Client: The site on this Streptomyces Rid family hydrolase mixes acidic side chains with small and greasy ones, across helices and the neighbouring strands and loops. How does a nanobody satisfy both kinds of chemistry at once?

The target sequence is: MAADRRRPAGTHAPPVTVRGWDLPACRRGDLAGQVAQALRNAAVGLAGAGASFADVLRLTFYVTQWSPEKIGDFMAGVEAVAEEIGLGIPMPPASLIGVDCLFEPDVLVEVEATAMVD

The starting nanobody is: EVQLVESGGGLVQAGGSLRLSCAASGFTISGTSPYWYRQAPGKEREWVAAILRSGGTLYADSVKGRFTISRDNSKNTVYLQMNSLKPEDTAVYYCNVKKYRGLDVPDDYWGQGTQVTVSS

Backbone model:
Amino acid sequence: MAADRRRPAGTHAPPVTVRGWDLPACRRGDLAGQVAQALRNAAVGLAGAGASFADVLRLTFYVTQWSPEKIGDFMAGVEAVAEEIGLGIPMPPASLIGVDCLFEPDVLVEVEATAMVD
Amino acid sequence: EVQLVESGGGLVQAGGSLRLSCAASGFTISGTSPYWYRQAPGKEREWVAAILRSGGTLYADSVKGRFTISRDNSKNTVYLQMNSLKPEDTAVYYCNVKKYRGLDVPDDYWGQGTQVTVSS
């Protein structure tokens, strides 16, 4: 190696944030399906930044038309994809925030994952 | 008291079919999202299928197209129809219901399991 690229003690790269939602061409109509796909897309984003769900410090979910009785459908989507993408159950610290709408009318959920990358 | 009782397991030849039942008592399944899991000897428990409160269904890739989850709310019972069974499907099958109070750890309810053995 031409140079040692070790970082000075106490220096860390800034956290990275990735977002995921179901793509228009493949969009599933139900909440559980969109949650699963949003998390898959977030996993792709994490991998592109050199991270995985093991590096995630917190999750934020934005869900349209939220009501508490939807929690079962939401979590079924999470359960369906968790092993595939390496997401632990229970999840990292997470918030779920109800919104009126997201960027496109058919998008029911958007996930934001904040990870610490070495 | 919440109880889940699985039945319908047994020995079946490869290519055969079985229908598992999960009878619930102490709560009403119509407001829940029941799951089926399975565990082969020496392996970790594996998610198989879910039926959503909204009526949709989700399946693990290994069973998609062969298994069908359904429920009969009048009988408070969840079903797993298993077709085109393979020796790899041999496992104890568990019915599971989760009661969520948010994103935290849910109250987790499990049946005792029913054995499915698929001979080649």

Consultant: Buried acids generally need polar partners to replace water, while nonpolar surfaces need a close fit. The structures and outcomes here are all computer predictions, not measurements. Numbering runs sequentially along each chain, with no antibody scheme. Each design is compared with the best so far, which I call the parent sequence.

Client: What does S33->Q do in the binder's CDR1?

Consultant: The change is predicted to be beneficial. Serine only grazes the target's G72 and D73, whereas glutamine lies against G72 and hydrogen-bonds to its backbone. Glycine leaves the helix backbone exposed, and the longer side chain probably supplies the reach to use it. This design becomes the parent sequence.

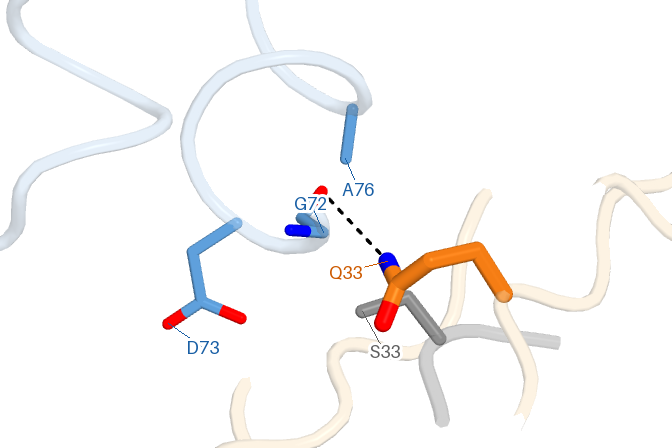
S33->Q beside target G72, D73 and A76, with the old side chain in gray, the new one in orange and target residues in blue. The close-ups each come from a single predicted structure, whose polar contacts are dashed; some don't hold up in repeat predictions, and the text doesn't count them.

Client: And Y100->K, in CDR3?

Consultant: That is predicted to be strongly deleterious. The tyrosine rests on the target's I71, G72 and M75, a largely nonpolar stretch of helix. With lysine, no reliable binding arrangement emerges. A thin, charged chain is presumably a poor substitute for a broad ring there.

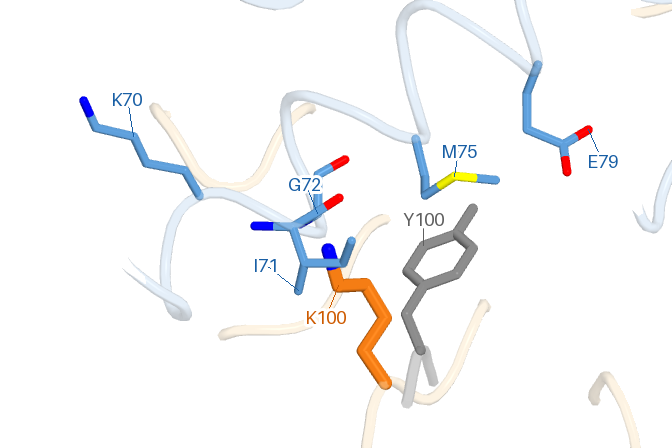
Y100->K laid onto the parent's pose, near target I71, G72, M75 and E79.

Client: What about Y100->H?

Consultant: Histidine is also predicted to be highly deleterious, and the complex has no dependable pose. It keeps a ring, but a smaller and more polar one, which may cover the target's I71 and M75 poorly. Tyrosine stays.

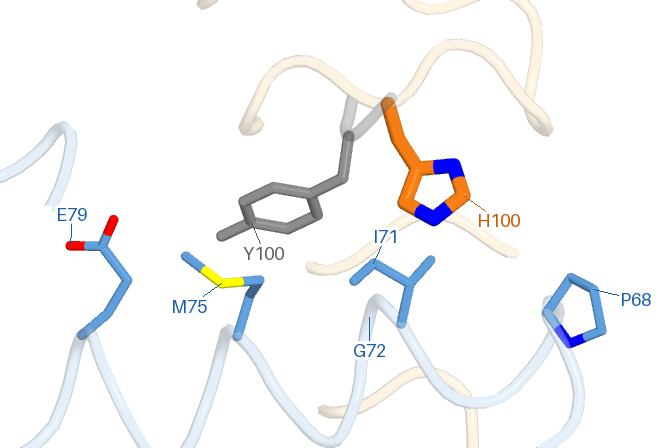
Y100->H overlaid on the parent's pose, with target I71, G72, M75 and E79.

Client: How does L58->I fare in CDR2?

Consultant: The prediction is deleterious. Leucine touches the target's A32 and A76, while isoleucine keeps only A76. Branching nearer the backbone may cost it some reach. The binder's S54 gains a backbone hydrogen bond to target D73, but the design still falls behind.

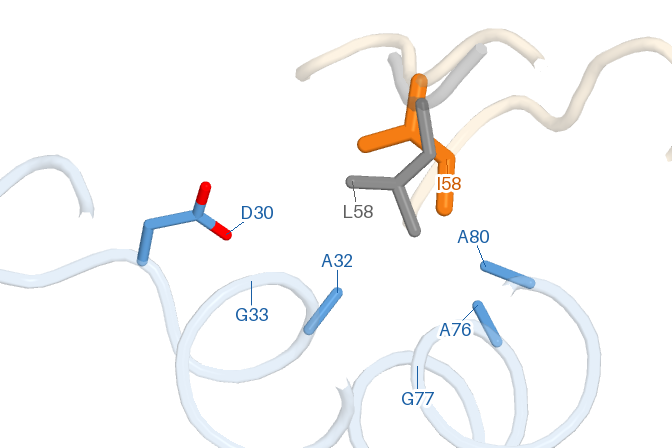
L58->I with target A32, A76 and A80.

Client: Staying in CDR2, what happens with R53->Y?

Consultant: It is predicted to be deleterious. In the parent sequence, arginine only brushes the target's E69 and D73. Tyrosine sits against E69 and makes a backbone hydrogen bond to D73. Elsewhere, binder S54 and Y100 gain hydrogen bonds to target D73 and E79 respectively, while L58 loses target A32 and Y100 loses G72. These mixed shifts do not explain the result, though removing a positive charge near two acids might.

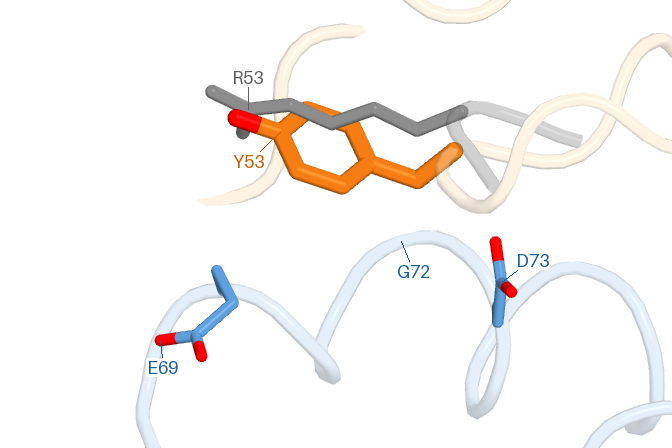
R53->Y alongside target E69, G72 and D73.

Client: What is the outcome for L103->R in CDR3?

Consultant: A severely deleterious effect is predicted. Leucine nestles among the target's F74, M91, A94, S95 and L96, where helix, loop and strand form a mostly hydrophobic pocket. The arginine design has no convincing placement on the target, plausibly because that pocket offers no acid to pair with a buried positive charge.

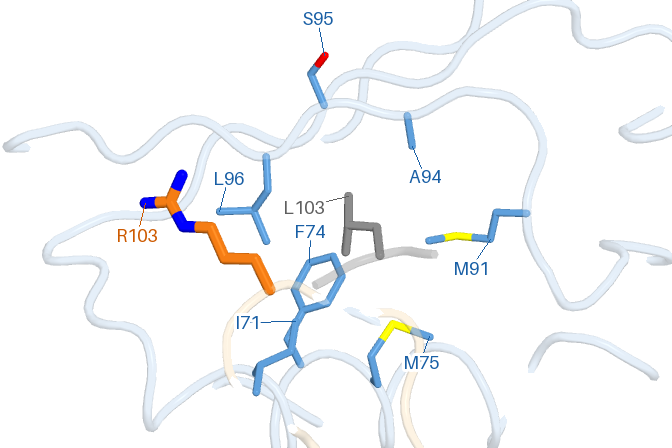
L103->R laid onto the parent's pose, among target F74, M91, A94, S95 and L96.

Client: And its neighbour, with G102->I?

Consultant: This change is predicted to be deleterious. Glycine lies just within reach of the target's I71, and isoleucine finds no lasting contact. Other binder residues do: R53 with target E69, L103 with I71 and D104 with M75. However, binder V105 leaves target P90. The loop may need glycine's flexibility to seat itself.

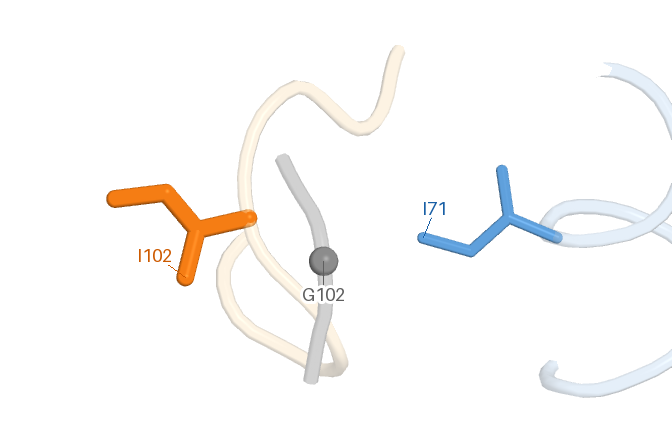
G102->I near target I71.

Client: How about K98->L, earlier in CDR3?

Consultant: Leucine there is predicted to be very deleterious. The lysine lies against the target's E79, and without it the pose becomes uncertain. Leucine retains hydrocarbon bulk but has no charge, so the likely loss is a positive partner for that glutamate.

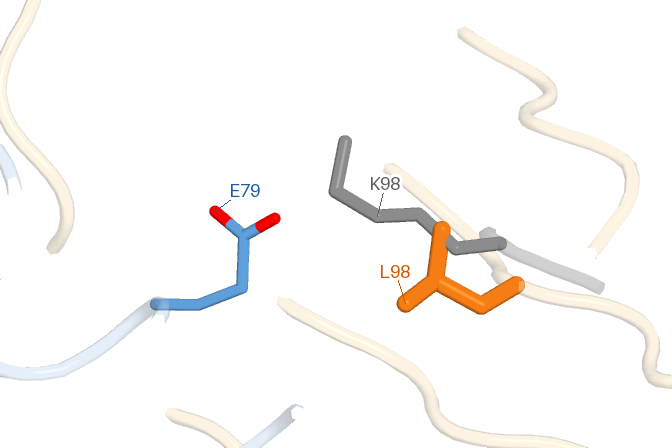
K98->L superimposed on the parent's pose, beside target E79.

Client: Back in CDR1, what does Y35->K do?

Consultant: It is predicted to be strongly beneficial. Tyrosine leans on the target's A76 and E79. Lysine preserves both contacts and adds a salt bridge to E79, so it seems to provide packing with its stem and charge pairing with its tip. Binder Q33 also settles against target D73 and A76, hydrogen-bonding to D73. Binder L58 loses A32 and A76, and Y100 loses G72, so those contacts appear dispensable in this arrangement. The parent sequence now carries Q33 and K35.

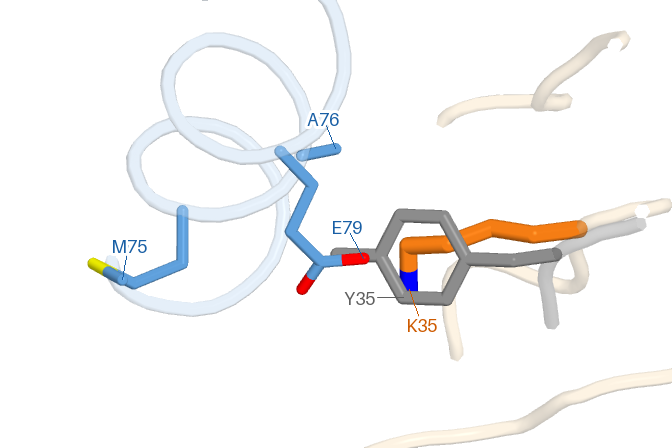
Y35->K with target M75, A76 and E79.

Client: On that parent sequence, what comes of Y100->W?

Consultant: The change is predicted to be neutral. Tyrosine now contacts the target's I71, M75 and E79, with a hydrogen bond to E79. Tryptophan keeps I71 and M75 but gives up E79. This suggests that a large aromatic face matters more here than the hydrogen bond. With no clear gain, tyrosine is retained.

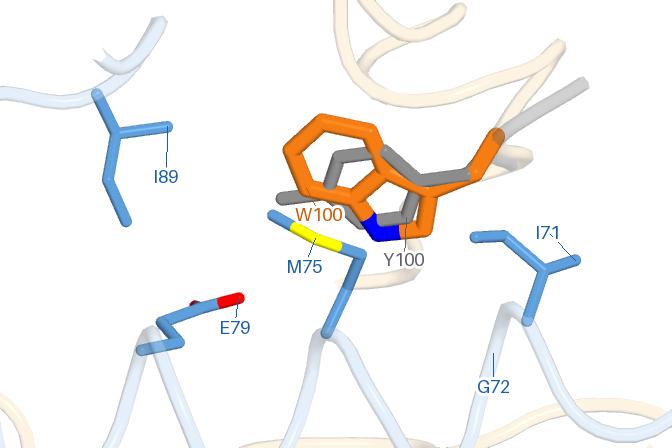
Y100->W near target I71, M75, E79 and I89.

Client: And Y100->V?

Consultant: Valine is predicted to be sharply deleterious, with no trustworthy pose for the complex. It is hydrophobic, but probably too short to span the target's I71 and M75 as the large rings do.

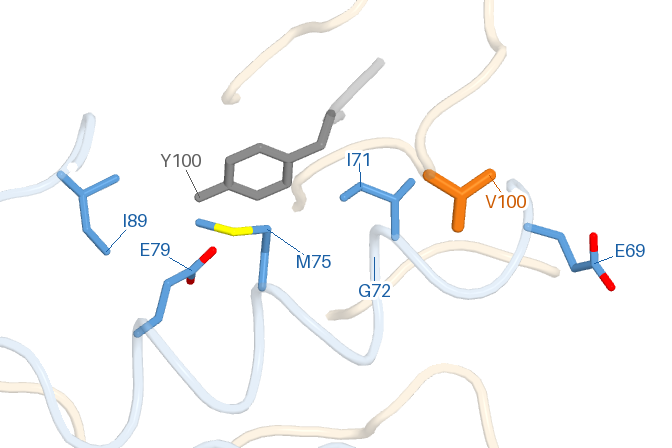
Y100->V placed on the parent's pose, with target I71, M75, E79 and I89.

Client: What does K35->R give?

Consultant: A deleterious result is predicted. Arginine keeps the salt bridge to the target's E79 but loses lysine's packing against A76 and E79, while binder L58 picks up target A80. Charge alone is apparently insufficient, and the slimmer lysine may fit the helix surface better.

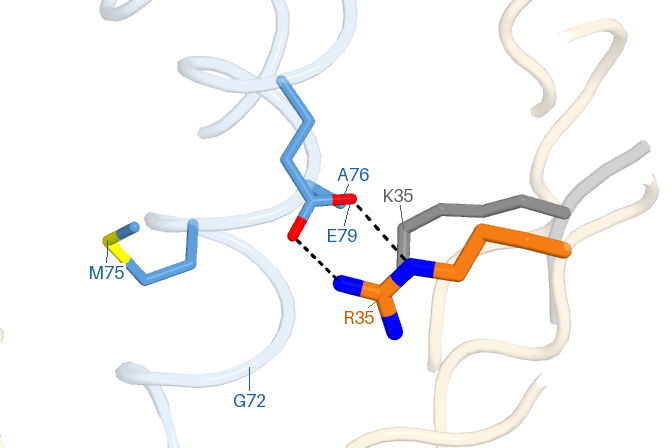
K35->R beside target M75, A76 and E79.

Client: What about L103->A?

Consultant: That is predicted to be highly deleterious. The model no longer places the binder with any certainty. A methyl group would leave most of the pocket around the target's F74, M91 and L96 empty, so avoiding charge does not seem to be enough.

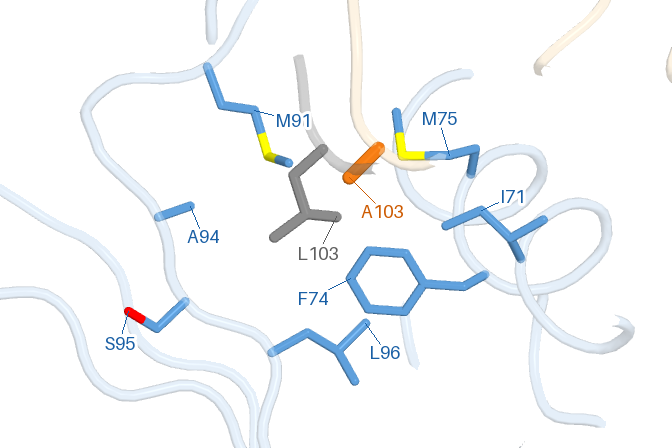
L103->A among target F74, M91, A94, S95 and L96.

Client: And L103->V?

Consultant: Valine too is predicted to be strongly deleterious, again without a reliable pose. It is only one carbon smaller than leucine, but it branches earlier and reaches less far. Taken with arginine and alanine, this suggests that the pocket selects for both nonpolar character and depth.

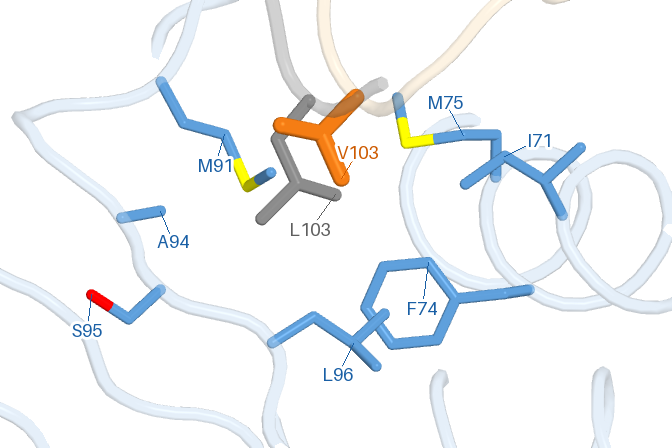
L103->V with target F74, M91, A94, S95 and L96.

Client: How does G102->I fare now that K35 is present?

Consultant: Once more the prediction is deleterious. Glycine's slight touch on the target's I71 gives way to no stable contact. Binder Y100 loses its packing on target E79, and V105 again comes away from P90. That repeated loss supports the idea that a branched residue here disturbs CDR3.

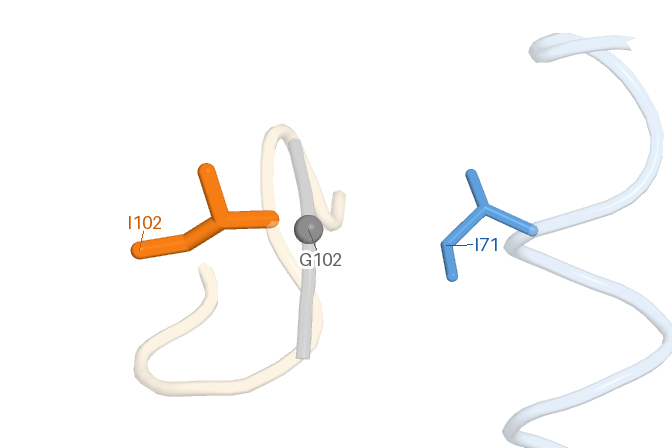
G102->I in the K35 background, near target I71.

Client: What happens with L52->N in CDR2?

Consultant: It is predicted to be severely deleterious. Leucine fits against the target's A32 and D73, while the asparagine design has no well-defined pose. The two side chains are similar in size, so the position probably needs nonpolar packing, even beside an acid.

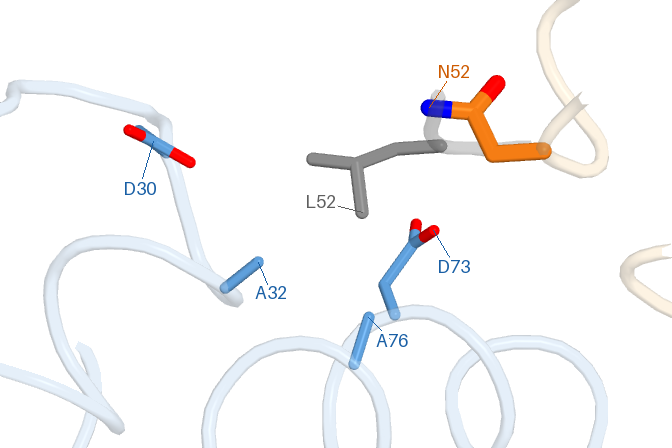
L52->N with target D30, A32, D73 and A76.

Client: And V105->N in CDR3?

Consultant: The predicted effect is strongly deleterious. Valine sits against the target's P90, which asparagine hardly reaches. A proline ring offers a hydrocarbon surface and no backbone NH, so an amide likely gains little in return for shedding water.

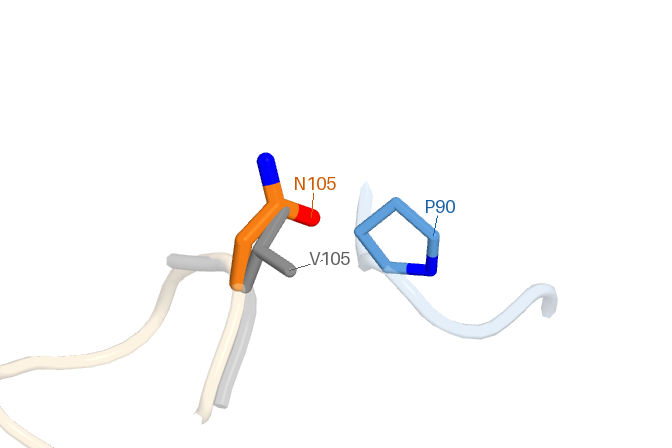
V105->N beside target P90.

Client: What does Y100->M do?

Consultant: Methionine is predicted to be very deleterious. Tyrosine's contacts with the target's I71, M75 and E79 give way to an uncertain pose. Methionine is long and nonpolar, yet only tyrosine and tryptophan hold up here, which points to a need for a broad, rigid surface.

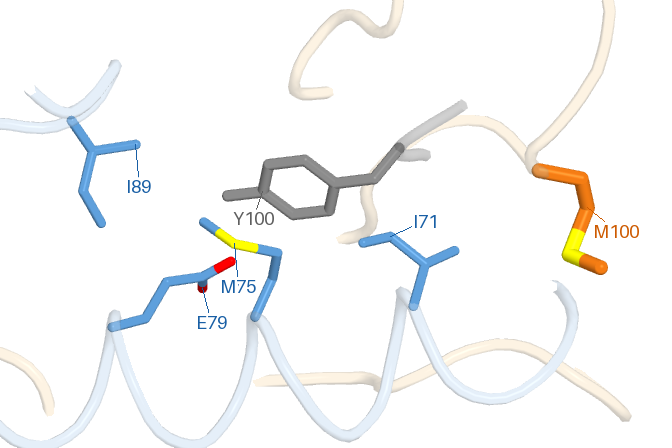
Y100->M laid onto the parent's pose, near target I71, M75, E79 and I89.

Client: Which design comes out best overall?

Consultant: The one carrying S33->Q and Y35->K. It is predicted to bind far better than the start, and its modelled interface is confident.

Its sequence is: EVQLVESGGGLVQAGGSLRLSCAASGFTISGTQPKWYRQAPGKEREWVAAILRSGGTLYADSVKGRFTISRDNSKNTVYLQMNSLKPEDTAVYYCNVKKYRGLDVPDDYWGQGTQVTVSS

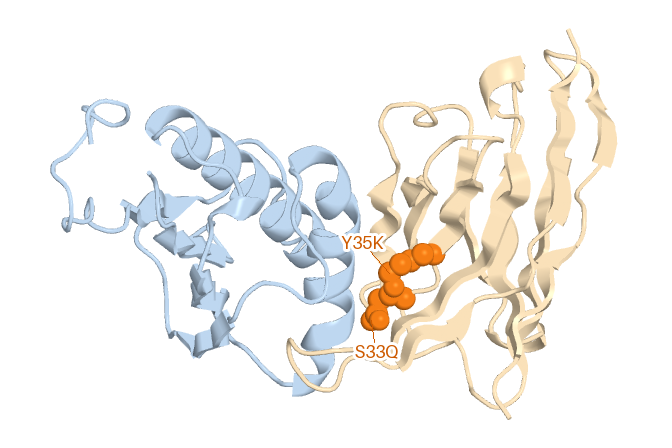
The whole final complex, with the target in pale blue, the binder in pale orange and the side chains changed by S33->Q and Y35->K as orange spheres.

Client: So what does this target want from a binder?

Consultant: The predictions favor polar partners for the helix acids and closely fitted hydrophobic groups beside them. Target E79 pairs with binder K35 and K98 and takes hydrogen bonds from Y37 and Y100. Target D73 is met by Q33, S54 and the backbone of R53, whose side chain lies against E69.

For packing, they favor leucine at binder 103 in the pocket by target F74, M91 and L96, and tyrosine or tryptophan at 100 over I71 and M75. Binder L52 covers target A32, and V105 covers P90. Framework W47 rests on target A80, although no change tests it, Y37 or S54.

The predictions argue against shortening or charging L103, giving up the large ring at 100, making 52 or 105 polar, and removing the positive charge at 53 or 98. They also prefer lysine to arginine at 35, leucine to isoleucine at 58, and glycine to isoleucine at 102, where room for the loop to bend seems more useful than added bulk.